# Fitting a helical minibinder to a globin surface

How can one binder satisfy a surface that mixes greasy side chains with charges and exposed backbone? Nonpolar groups need close-fitting cover, while polar groups need partners to replace any water they lose. A globin domain-containing protein from the mimosoid clade poses this problem to a 65-residue minibinder.

Target sequence: MAGLSDKEVALVKSSWEDLTKNFPEYSFYFFTQLVQIAPPVKDLFPFLKGSSEVPKNNPQLEAQALKVFKLTFEFAIGGPIADPTLKQLSSVHVQKGVVEAHFEVVKEALLKTVKEAAGAKWSEDLNIAWAKTYDGVAVAIKNGMKAI

Starting binder: PSKEEIRREMRRAVREYERAMRIVERKMRESPGDEEAQRRYRKKKIYLAFRFSIRMNRLFEELRQ

Folding the sequences together gives this model.
């Protein structure tokens, strides 16, 4: 469990519906925020290399964003990440050279995207709920990375 | 390069990254309340992290060859 109250879980579920109604747009927004926060991220993703602009309607971009958002959402509602999945995620993160600052940048972009999707429904409680959940995912992955 | 040479470069990359990051973090601790310095050092941490990741990605791809 991500340690969320029933109220926080309900907020995350509602914002998930907002995100999924137009996920191509929000995945584009997410990567736009990532590049603004950390321009060198463009060198880590093939679909971002060689261009100054984040591509619209790009299936690889959408799939990558979905991995982050879906993992976080499922952690919020479904509890702990299964051990085999966590081992695989941790191994990939070691292989990609992921460190603390990467988790912080992704968190910032994720929260901005949740805010954009929620619009007038956004609240500090919603922001806290997603932040707590993401922090839990990040801690689980970082702990798994230490065991490798 | 041999696989052993690639692994040696990976270990060097880790050491260099950790050393550079410790220096930046120490400077941040030595400048509490200096908002401009904190912003500058945060940008440096981000840059170091992504430069490290780019180097490690390249080295891991070489290992697969």
């Amino acid at each position: 469990m991500a340690g969320l109250s029933d109220k926080e879980v309900a907020l995350v579920k509602s914002s998930w519906e907002d995100l999924t109604k137009n996920f191509p747009e929000y995945s584009f927004y997410f990567f736009t925020q990532l590049v603004q926060i950390a321009p060198p991220v463009k060198d880590l993703f093939p679909f971002l290399k060689g261009s100054s602009e984040v591509p619209k309607n790009n299936p690889q971009l959408e799939a990558q964003a979905l991995k982050v958002f879906k993992l976080t959402f499922e952690f919020a509602i479904g509890g702990p990440i299964a051990d085999p999945t966590l081992k695989q995620l941790s191994s990939v993160h070691v292989q990609k050279g992921v460190v603390e600052a990467h988790f912080e940048v992704v968190k910032e972009a994720l929260l901005k995207t949740v805010k954009e999707a929620a619009g007038a429904k956004w609240s500090e409680d919603l922001n806290i709920a997603w932040a707590k959940t993401y922090d839990g995912v990040a801690v689980a992955i970082k702990n798994g990375m230490k065991a490798i | 390069p041999s696989k052993e040479e690639i692994r040696r470069e990976m270990r060097r990359a880790v050491r260099e990254y950790e050393r550079a990051m410790r220096i930046v973090e120490r400077k941040m601790r030595e400048s509490p309340g200096d908002e401009e310095a904190q912003r500058r050092y945060r940008k440096k941490k981000i840059y170091l992290a992504f430069r490290f990741s780019i180097r490690m990605n390249r080295l891991f791809e070489e290992l697969r060859q």

The target's site includes nonpolar Ala38, Pro40, Val41, Leu44, Val94, Val99 and Val105, polar Gln95 and His102, charged Asp43, Lys96 and Glu108, and a loop glycine, Gly97. All structures and outcomes here are computed predictions that have not been checked by measurement. Each variant makes replacements in the working design, meaning the best binder so far, and is compared with it.

## 1. Phe50→Trp and Phe52→Thr

Does the variant with Phe50→Trp and Phe52→Thr retain, exceed or fall short of the starting design's binding?

Result: It is predicted to fall short. One aromatic side chain on the binder's second helix grows, and another becomes small and polar. Neither design can be placed reliably on the target, so contacts cannot explain the difference.

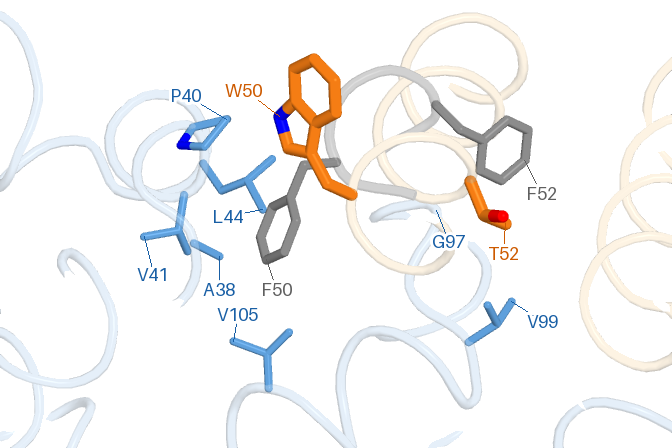
Phe50→Trp and Phe52→Thr are shown near target Pro40, Leu44 and Val99, with old side chains gray, new ones orange and target residues blue. Here and below, any dashes link polar atoms that lie close in one sampled model; only those that persist from model to model count as bonds in the text.

## 2. Arg42→Leu and Ser53→Asp

True or false: with Arg42→Leu and Ser53→Asp, the binder no longer binds as well as the starting design?

Result: True, predicted binding is weaker. The second helix loses a positive charge and gains a negative one, but its placement remains too uncertain to suggest a cause. The starting design stays.

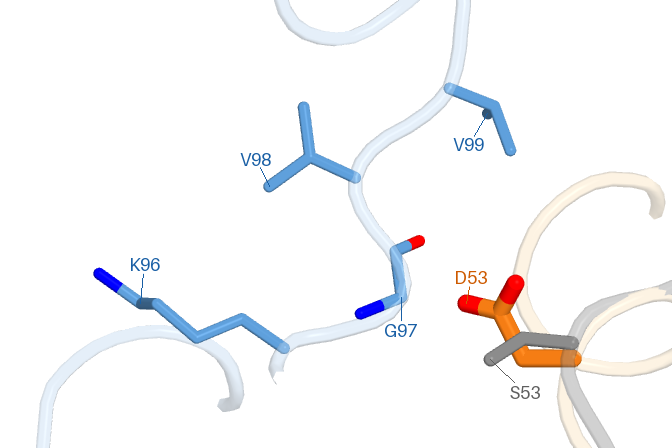
Ser53→Asp appears beside target Lys96, Gly97 and Val99, with the old binder laid onto the new pose.

## 3. Met10→Ile, Ile54→Lys and Phe60→Tyr

Should Met10→Ile, Ile54→Lys and Phe60→Tyr together be considered a gain-of-binding variant?

Result: Yes, the predicted gain is large, and this becomes the working design. The binder now has a well-defined position. On its second helix, Tyr60 rests against target Val94 and Gln95, while Lys54 grazes target Asp43 and Leu44. Ile10, on the first helix, makes no lasting contact. Tyrosine and lysine may suit these partly polar neighbors better than their greasy predecessors, though no replacement can be credited alone.

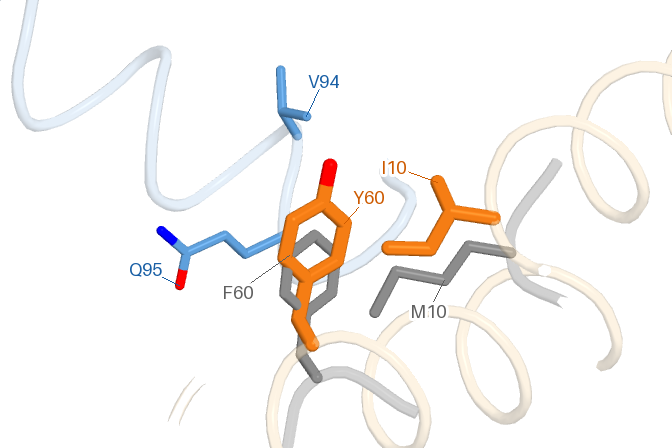
Phe60→Tyr and Met10→Ile are shown with target Val94 and Gln95.

## 4. Ser53→Gly and Lys54→Gly

With Ser53→Gly and Lys54→Gly, does binding match, exceed or fall short of the working design's?

Result: Modelled binding falls short. Binder Ser53 lies against target Leu44 and hydrogen-bonds to target His102 and the backbone of Lys96 and Gly97. Gly53 only brushes that Lys96–Gly97 stretch, and Gly54 loses lysine's faint contacts. Adjacent glycines may also loosen the helix.

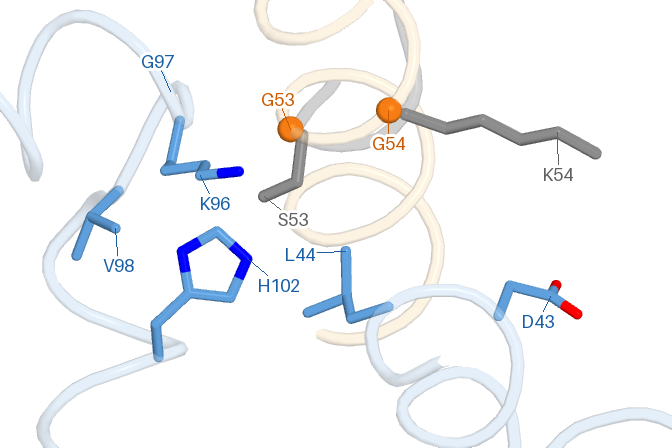
Ser53→Gly and Lys54→Gly are shown with target Asp43, Leu44, Lys96, Gly97 and His102.

## 5. Phe50→Leu and Phe52→Leu

True or false: Phe50→Leu with Phe52→Leu weakens binding?

Result: True, predicted binding is far weaker, and the variant has no dependable placement. In the working design, Phe50 nestles among target Ala38, Pro40, Val41, Leu44, His102 and Val105, while Phe52 covers the target loop at Gly97 and Val99. Leucine is also hydrophobic, so the size or flat shape of at least one ring probably matters.

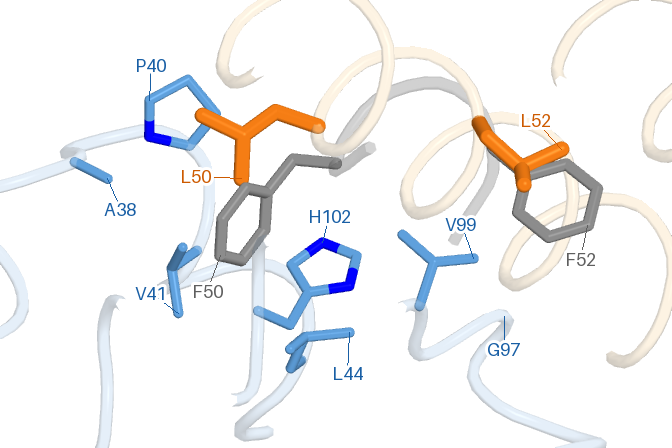
Phe50→Leu and Phe52→Leu appear among target Pro40, Val41, Leu44, Val99 and His102.

## 6. Ile46→Leu and Phe50→Met

Does Ile46→Leu with Phe50→Met count as a gain of binding?

Result: No, a large loss is predicted. Binder Ile46 sits one turn from Phe50 and shares its target partners Ala38 and Val105. Both replacements stay nonpolar, yet the binding position becomes uncertain, suggesting that this patch needs a particular shape.

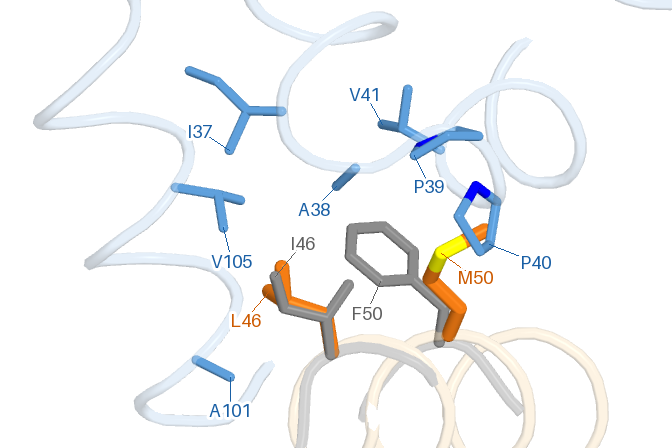
Phe50→Met and Ile46→Leu are laid onto the earlier design's pose near target Ala38, Pro40, Val41 and Val105.

## 7. Phe50→Ser and Ser53→Gln

Does the variant with Phe50→Ser and Ser53→Gln equal, surpass or trail the working design?

Result: It trails far behind in computed binding, with no clear docking position. Serine is probably too small and polar to fill the space of binder Phe50. Glutamine may be too long to reproduce the hydrogen bonds from Ser53 to the target backbone.

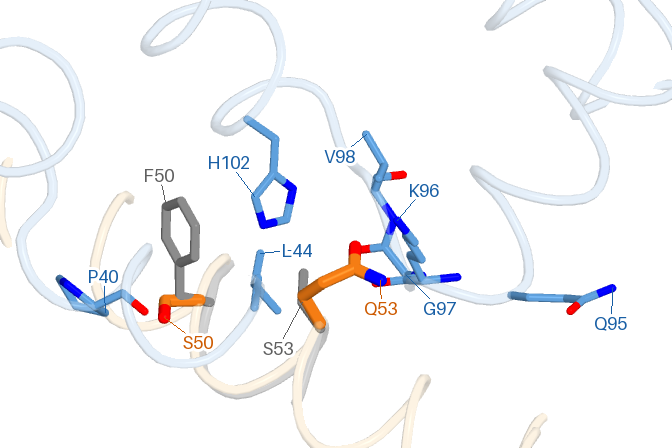
Ser53→Gln and Phe50→Ser are laid onto the earlier design's pose near target Leu44, Lys96, Gly97 and His102.

## 8. Arg42→Met, Asn57→Leu and Arg64→Lys

True or false: with Arg42→Met, Asn57→Leu and Arg64→Lys, the binder holds the target less well?

Result: True, it is expected to bind much less well. Along the working design's second helix, Arg42 forms a salt bridge with target Glu108, Asn57 skims target Gln95, and Arg64 hydrogen-bonds to that same glutamine. Methionine cannot form the bridge, and lysine has fewer hydrogen-bonding options than arginine. Either could matter, but the new contacts cannot be assigned.

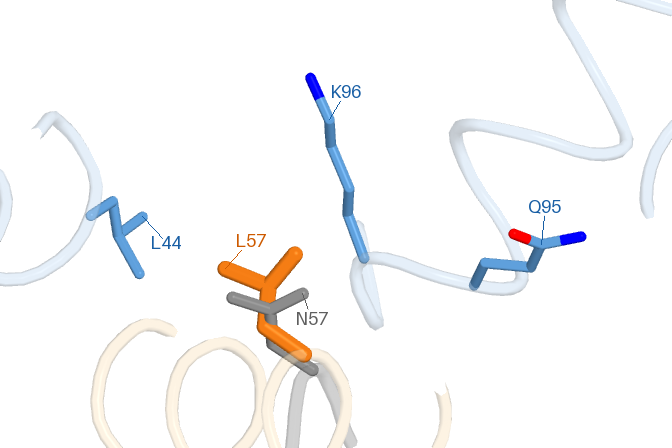
Asn57→Leu is shown with target Leu44, Gln95 and Lys96.

## 9. Phe50→Leu and Lys54→Arg

Is Phe50→Leu with Lys54→Arg a gain-of-binding variant?

Result: No, predicted binding drops sharply, and the binder's placement becomes unreliable. Position 54 keeps its charge and has little contact to lose. The missing Phe50 ring is therefore the likelier cause, although it is not tested alone.

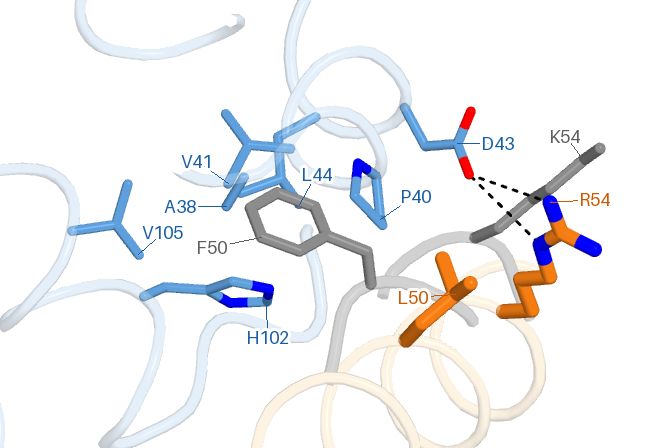
Phe50→Leu and Lys54→Arg appear with target Pro40, Val41, Asp43, Leu44 and His102.

## 10. Arg51→Gly and Asn57→Thr

Does the variant with Arg51→Gly and Asn57→Thr retain, exceed or fall short of the working design's binding?

Result: It is predicted to exceed it, and both replacements carry forward. Position 51, on the second helix, has no persistent target contact before or after. Thr57 lightly touches target Lys96 as well as Gln95.

Elsewhere, binder Tyr47 settles against target Pro40 and binder Lys54 gains a salt bridge to target Asp43, while binder Ser53 loses its hydrogen bonds to target Gly97 and His102. The benefit may thus be indirect, arising from a shift in how the helix sits.

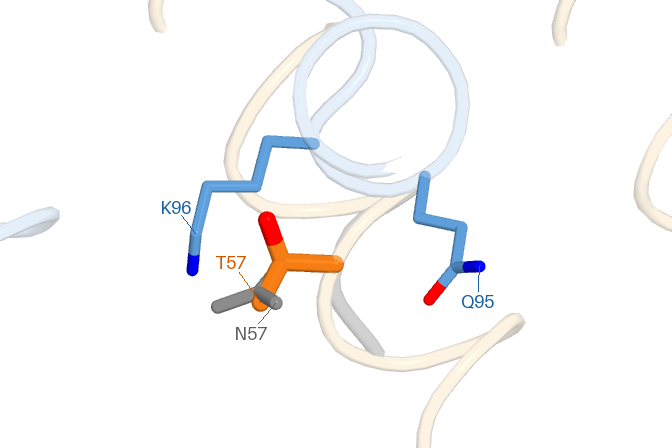
Asn57→Thr is shown beside target Gln95 and Lys96.

## 11. Tyr47→Asp and Phe52→Tyr

True or false: with Tyr47→Asp and Phe52→Tyr, binding no longer matches the working design's?

Result: True, modelled binding declines. Binder Asp47 keeps only a trace of tyrosine's contact with target Pro40, while Tyr52 still covers target Gly97 and Val99. Binder Ala49 gains packing against target His102, and binder Ser53 loses its packing against target Leu44. These changes do not reveal which replacement is costly.

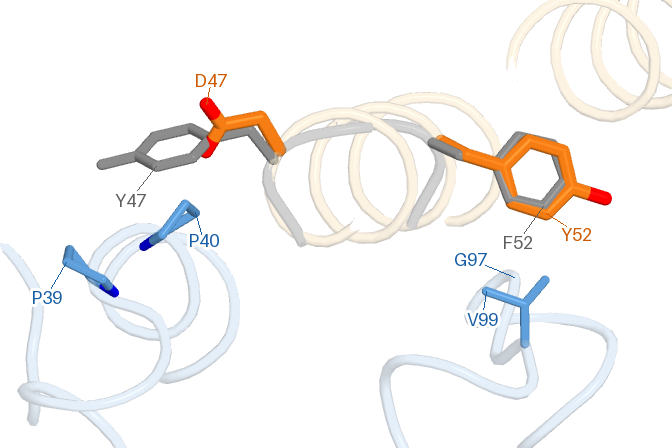
Phe52→Tyr and Tyr47→Asp appear with target Pro39, Pro40, Gly97 and Val99.

## 12. Val14→Lys and Tyr47→Asp

Should Val14→Lys with Tyr47→Asp be considered a gain-of-binding variant?

Result: Yes, it gains predicted binding and becomes the working design. Position 14, on the first helix, makes no lasting target contact with either side chain. Asp47 again just grazes target Pro40. Binder Ala49 gains packing on target His102, while Ser53 loses target Leu44 and Lys54 loses its bridge to target Asp43.

The contacts do not readily explain the gain. Since variant 11 also contains Asp47, the contrast suggests that Lys14 helps, Tyr52 hurts, or both.

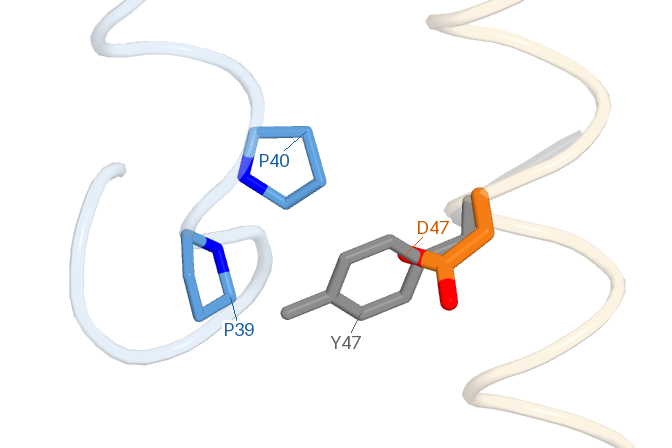
Tyr47→Asp is shown beside target Pro39 and Pro40.

## 13. Ile46→Ala and Tyr60→Arg

With Ile46→Ala and Tyr60→Arg, does binding hold, rise or fall?

Result: Computed binding falls steeply, leaving no trustworthy pose. In the working design, Ile46 covers target Ala38, Pro40 and Val105, and Tyr60 lies against target Val94 and Gln95. Alanine shortens one side chain and arginine swaps the other's ring for a flexible charge, plausibly weakening both patches.

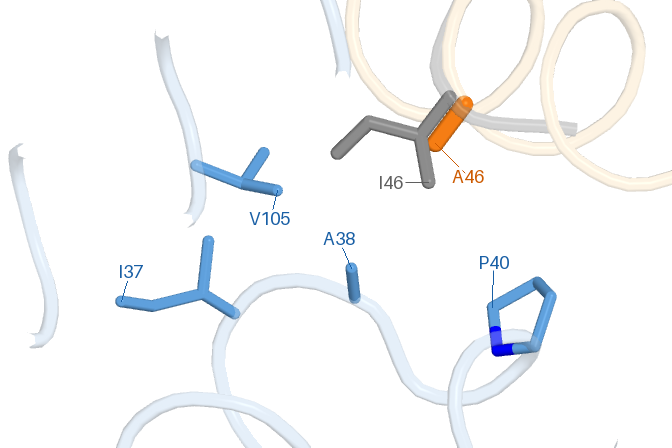
Ile46→Ala is laid onto the earlier design's pose near target Ile37, Ala38, Pro40 and Val105.

## 14. Tyr17→Met, Ser53→Trp and Arg64→Asn

True or false: Tyr17→Met, Ser53→Trp and Arg64→Asn together weaken binding?

Result: True, weaker binding is predicted. On the first helix, Met17 preserves tyrosine's contact with target Val99, and on the second, Asn64 still hydrogen-bonds to target Gln95. Trp53 presses against target Leu44, Lys96 and His102 but loses serine's hydrogen bond to the Lys96 backbone. Binder Lys45 gains a salt bridge to target Glu104. The added contacts may not repay the lost hydrogen bond, though the other replacements could contribute.

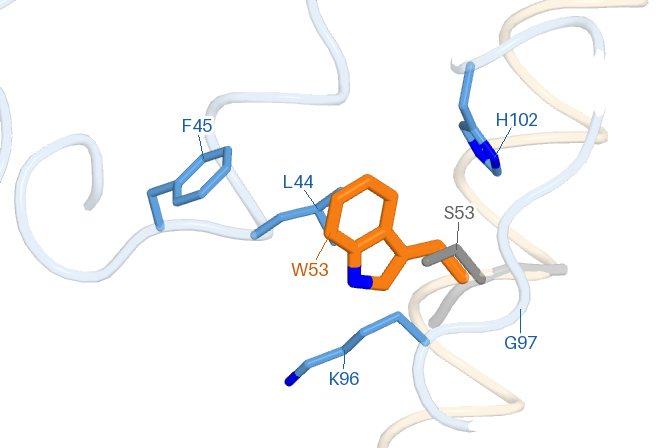
Ser53→Trp appears among target Leu44, Phe45, Lys96, Gly97 and His102.

## 15. Arg42→Lys, Ala49→Ile and Phe52→His

Do Arg42→Lys, Ala49→Ile and Phe52→His make a gain-of-binding variant?

Result: No, the expected loss is large, and no reliable arrangement emerges. Binder Ala49 fits against target His102 with a backbone hydrogen bond, so isoleucine may crowd it. Histidine at 52 brings polarity to target Val99, and lysine at 42 may pair differently with target Glu108.

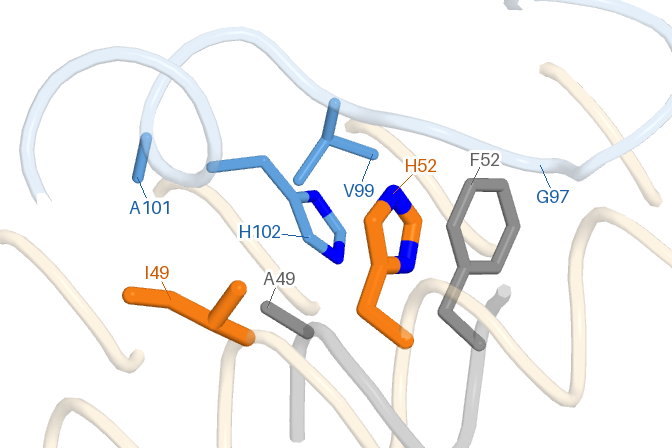
Ala49→Ile and Phe52→His are shown with target Gly97, Val99, Ala101 and His102.

## 16. Tyr17→Phe, Arg42→His and Thr57→Trp

Does the variant with Tyr17→Phe, Arg42→His and Thr57→Trp match, exceed or fall short of the working design?

Result: Its predicted binding falls short. Phe17 still meets target Val99, and Trp57 packs more fully than threonine against target Gln95 and Lys96. Binder Ser53 recovers its earlier packing and hydrogen bonds. However, His42 loses the bridge to target Glu108 and binder Ala49 loses its packing against target His102, which may outweigh those gains.

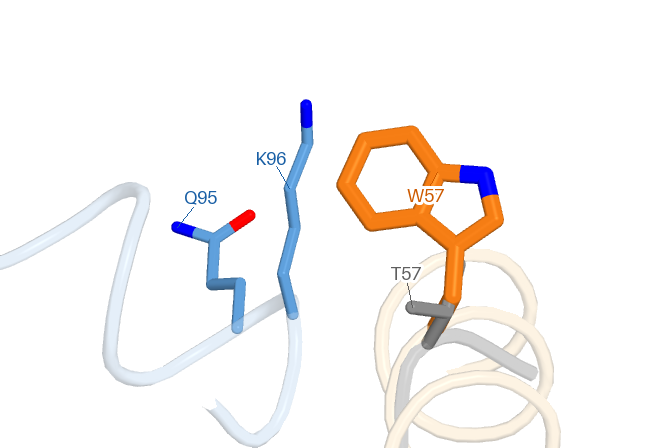
Thr57→Trp is shown beside target Gln95 and Lys96.

## 17. Ile46→His and Phe52→His

True or false: with Ile46→His and Phe52→His, the binder no longer binds as well as the working design?

Result: True, modelled binding is far weaker, and the binder's position is unresolved. Ile46 normally meets target Ala38, Pro40 and Val105, and Phe52 meets target Gly97 and Val99. These largely nonpolar surfaces probably offer histidine's nitrogens little in return for shedding water.

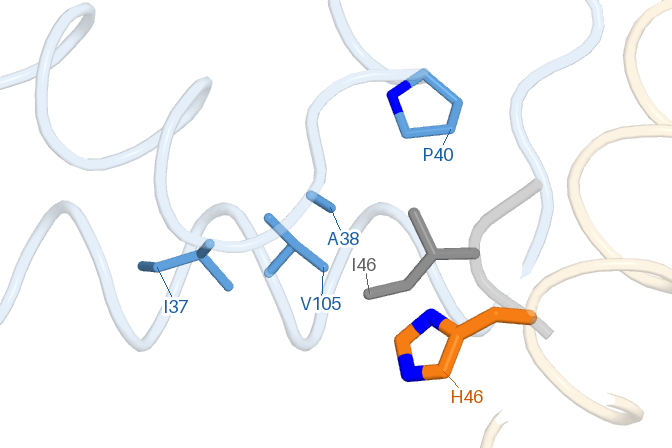
Ile46→His appears with target Ile37, Ala38, Pro40 and Val105.

## The best design

Variant 12 is the overall best, with far better predicted binding than the start and a confidently modelled interface. It carries Met10→Ile, Val14→Lys, Tyr47→Asp, Arg51→Gly, Ile54→Lys, Asn57→Thr and Phe60→Tyr.

Final binder: PSKEEIRREIRRAKREYERAMRIVERKMRESPGDEEAQRRYRKKKIDLAFGFSKRMTRLYEELRQ

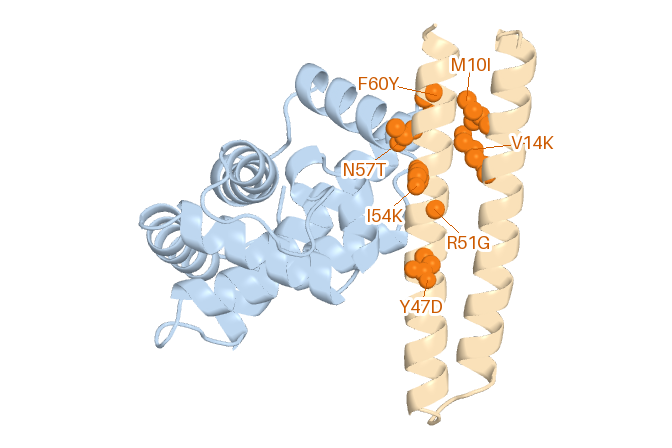
The whole final complex shows the target in pale blue and the binder in pale orange, with side chains that differ from the start as orange spheres.

## What this target wants

The predictions favor a helix with closely fitted nonpolar side chains between polar anchors. Because every variant combines replacements, the preferences at single positions are inferences.

At the center, they favor branched Ile46 and aromatic Phe50 against the target patch around Ala38, Pro40 and Val105. Binder Phe52 covers the target's Gly97–Val99 loop, supported by binder Tyr17 and Met56. Small side chains appear to suit the close approaches, with Ala49 against target His102 and Ser53 hydrogen-bonding to the backbone of target Lys96.

Toward the ends, the predictions favor Arg42 paired with target Glu108, the Tyr60 ring against target Val94 and Gln95, and Arg64 hydrogen-bonding to that glutamine.

They disfavor replacing either phenylalanine, even conservatively, reshaping Ile46, enlarging positions 49 or 53, and removing the charge at 42. Extra contacts alone do not ensure better predicted binding: every improvement here leaves the central side chains intact and changes the residues around them.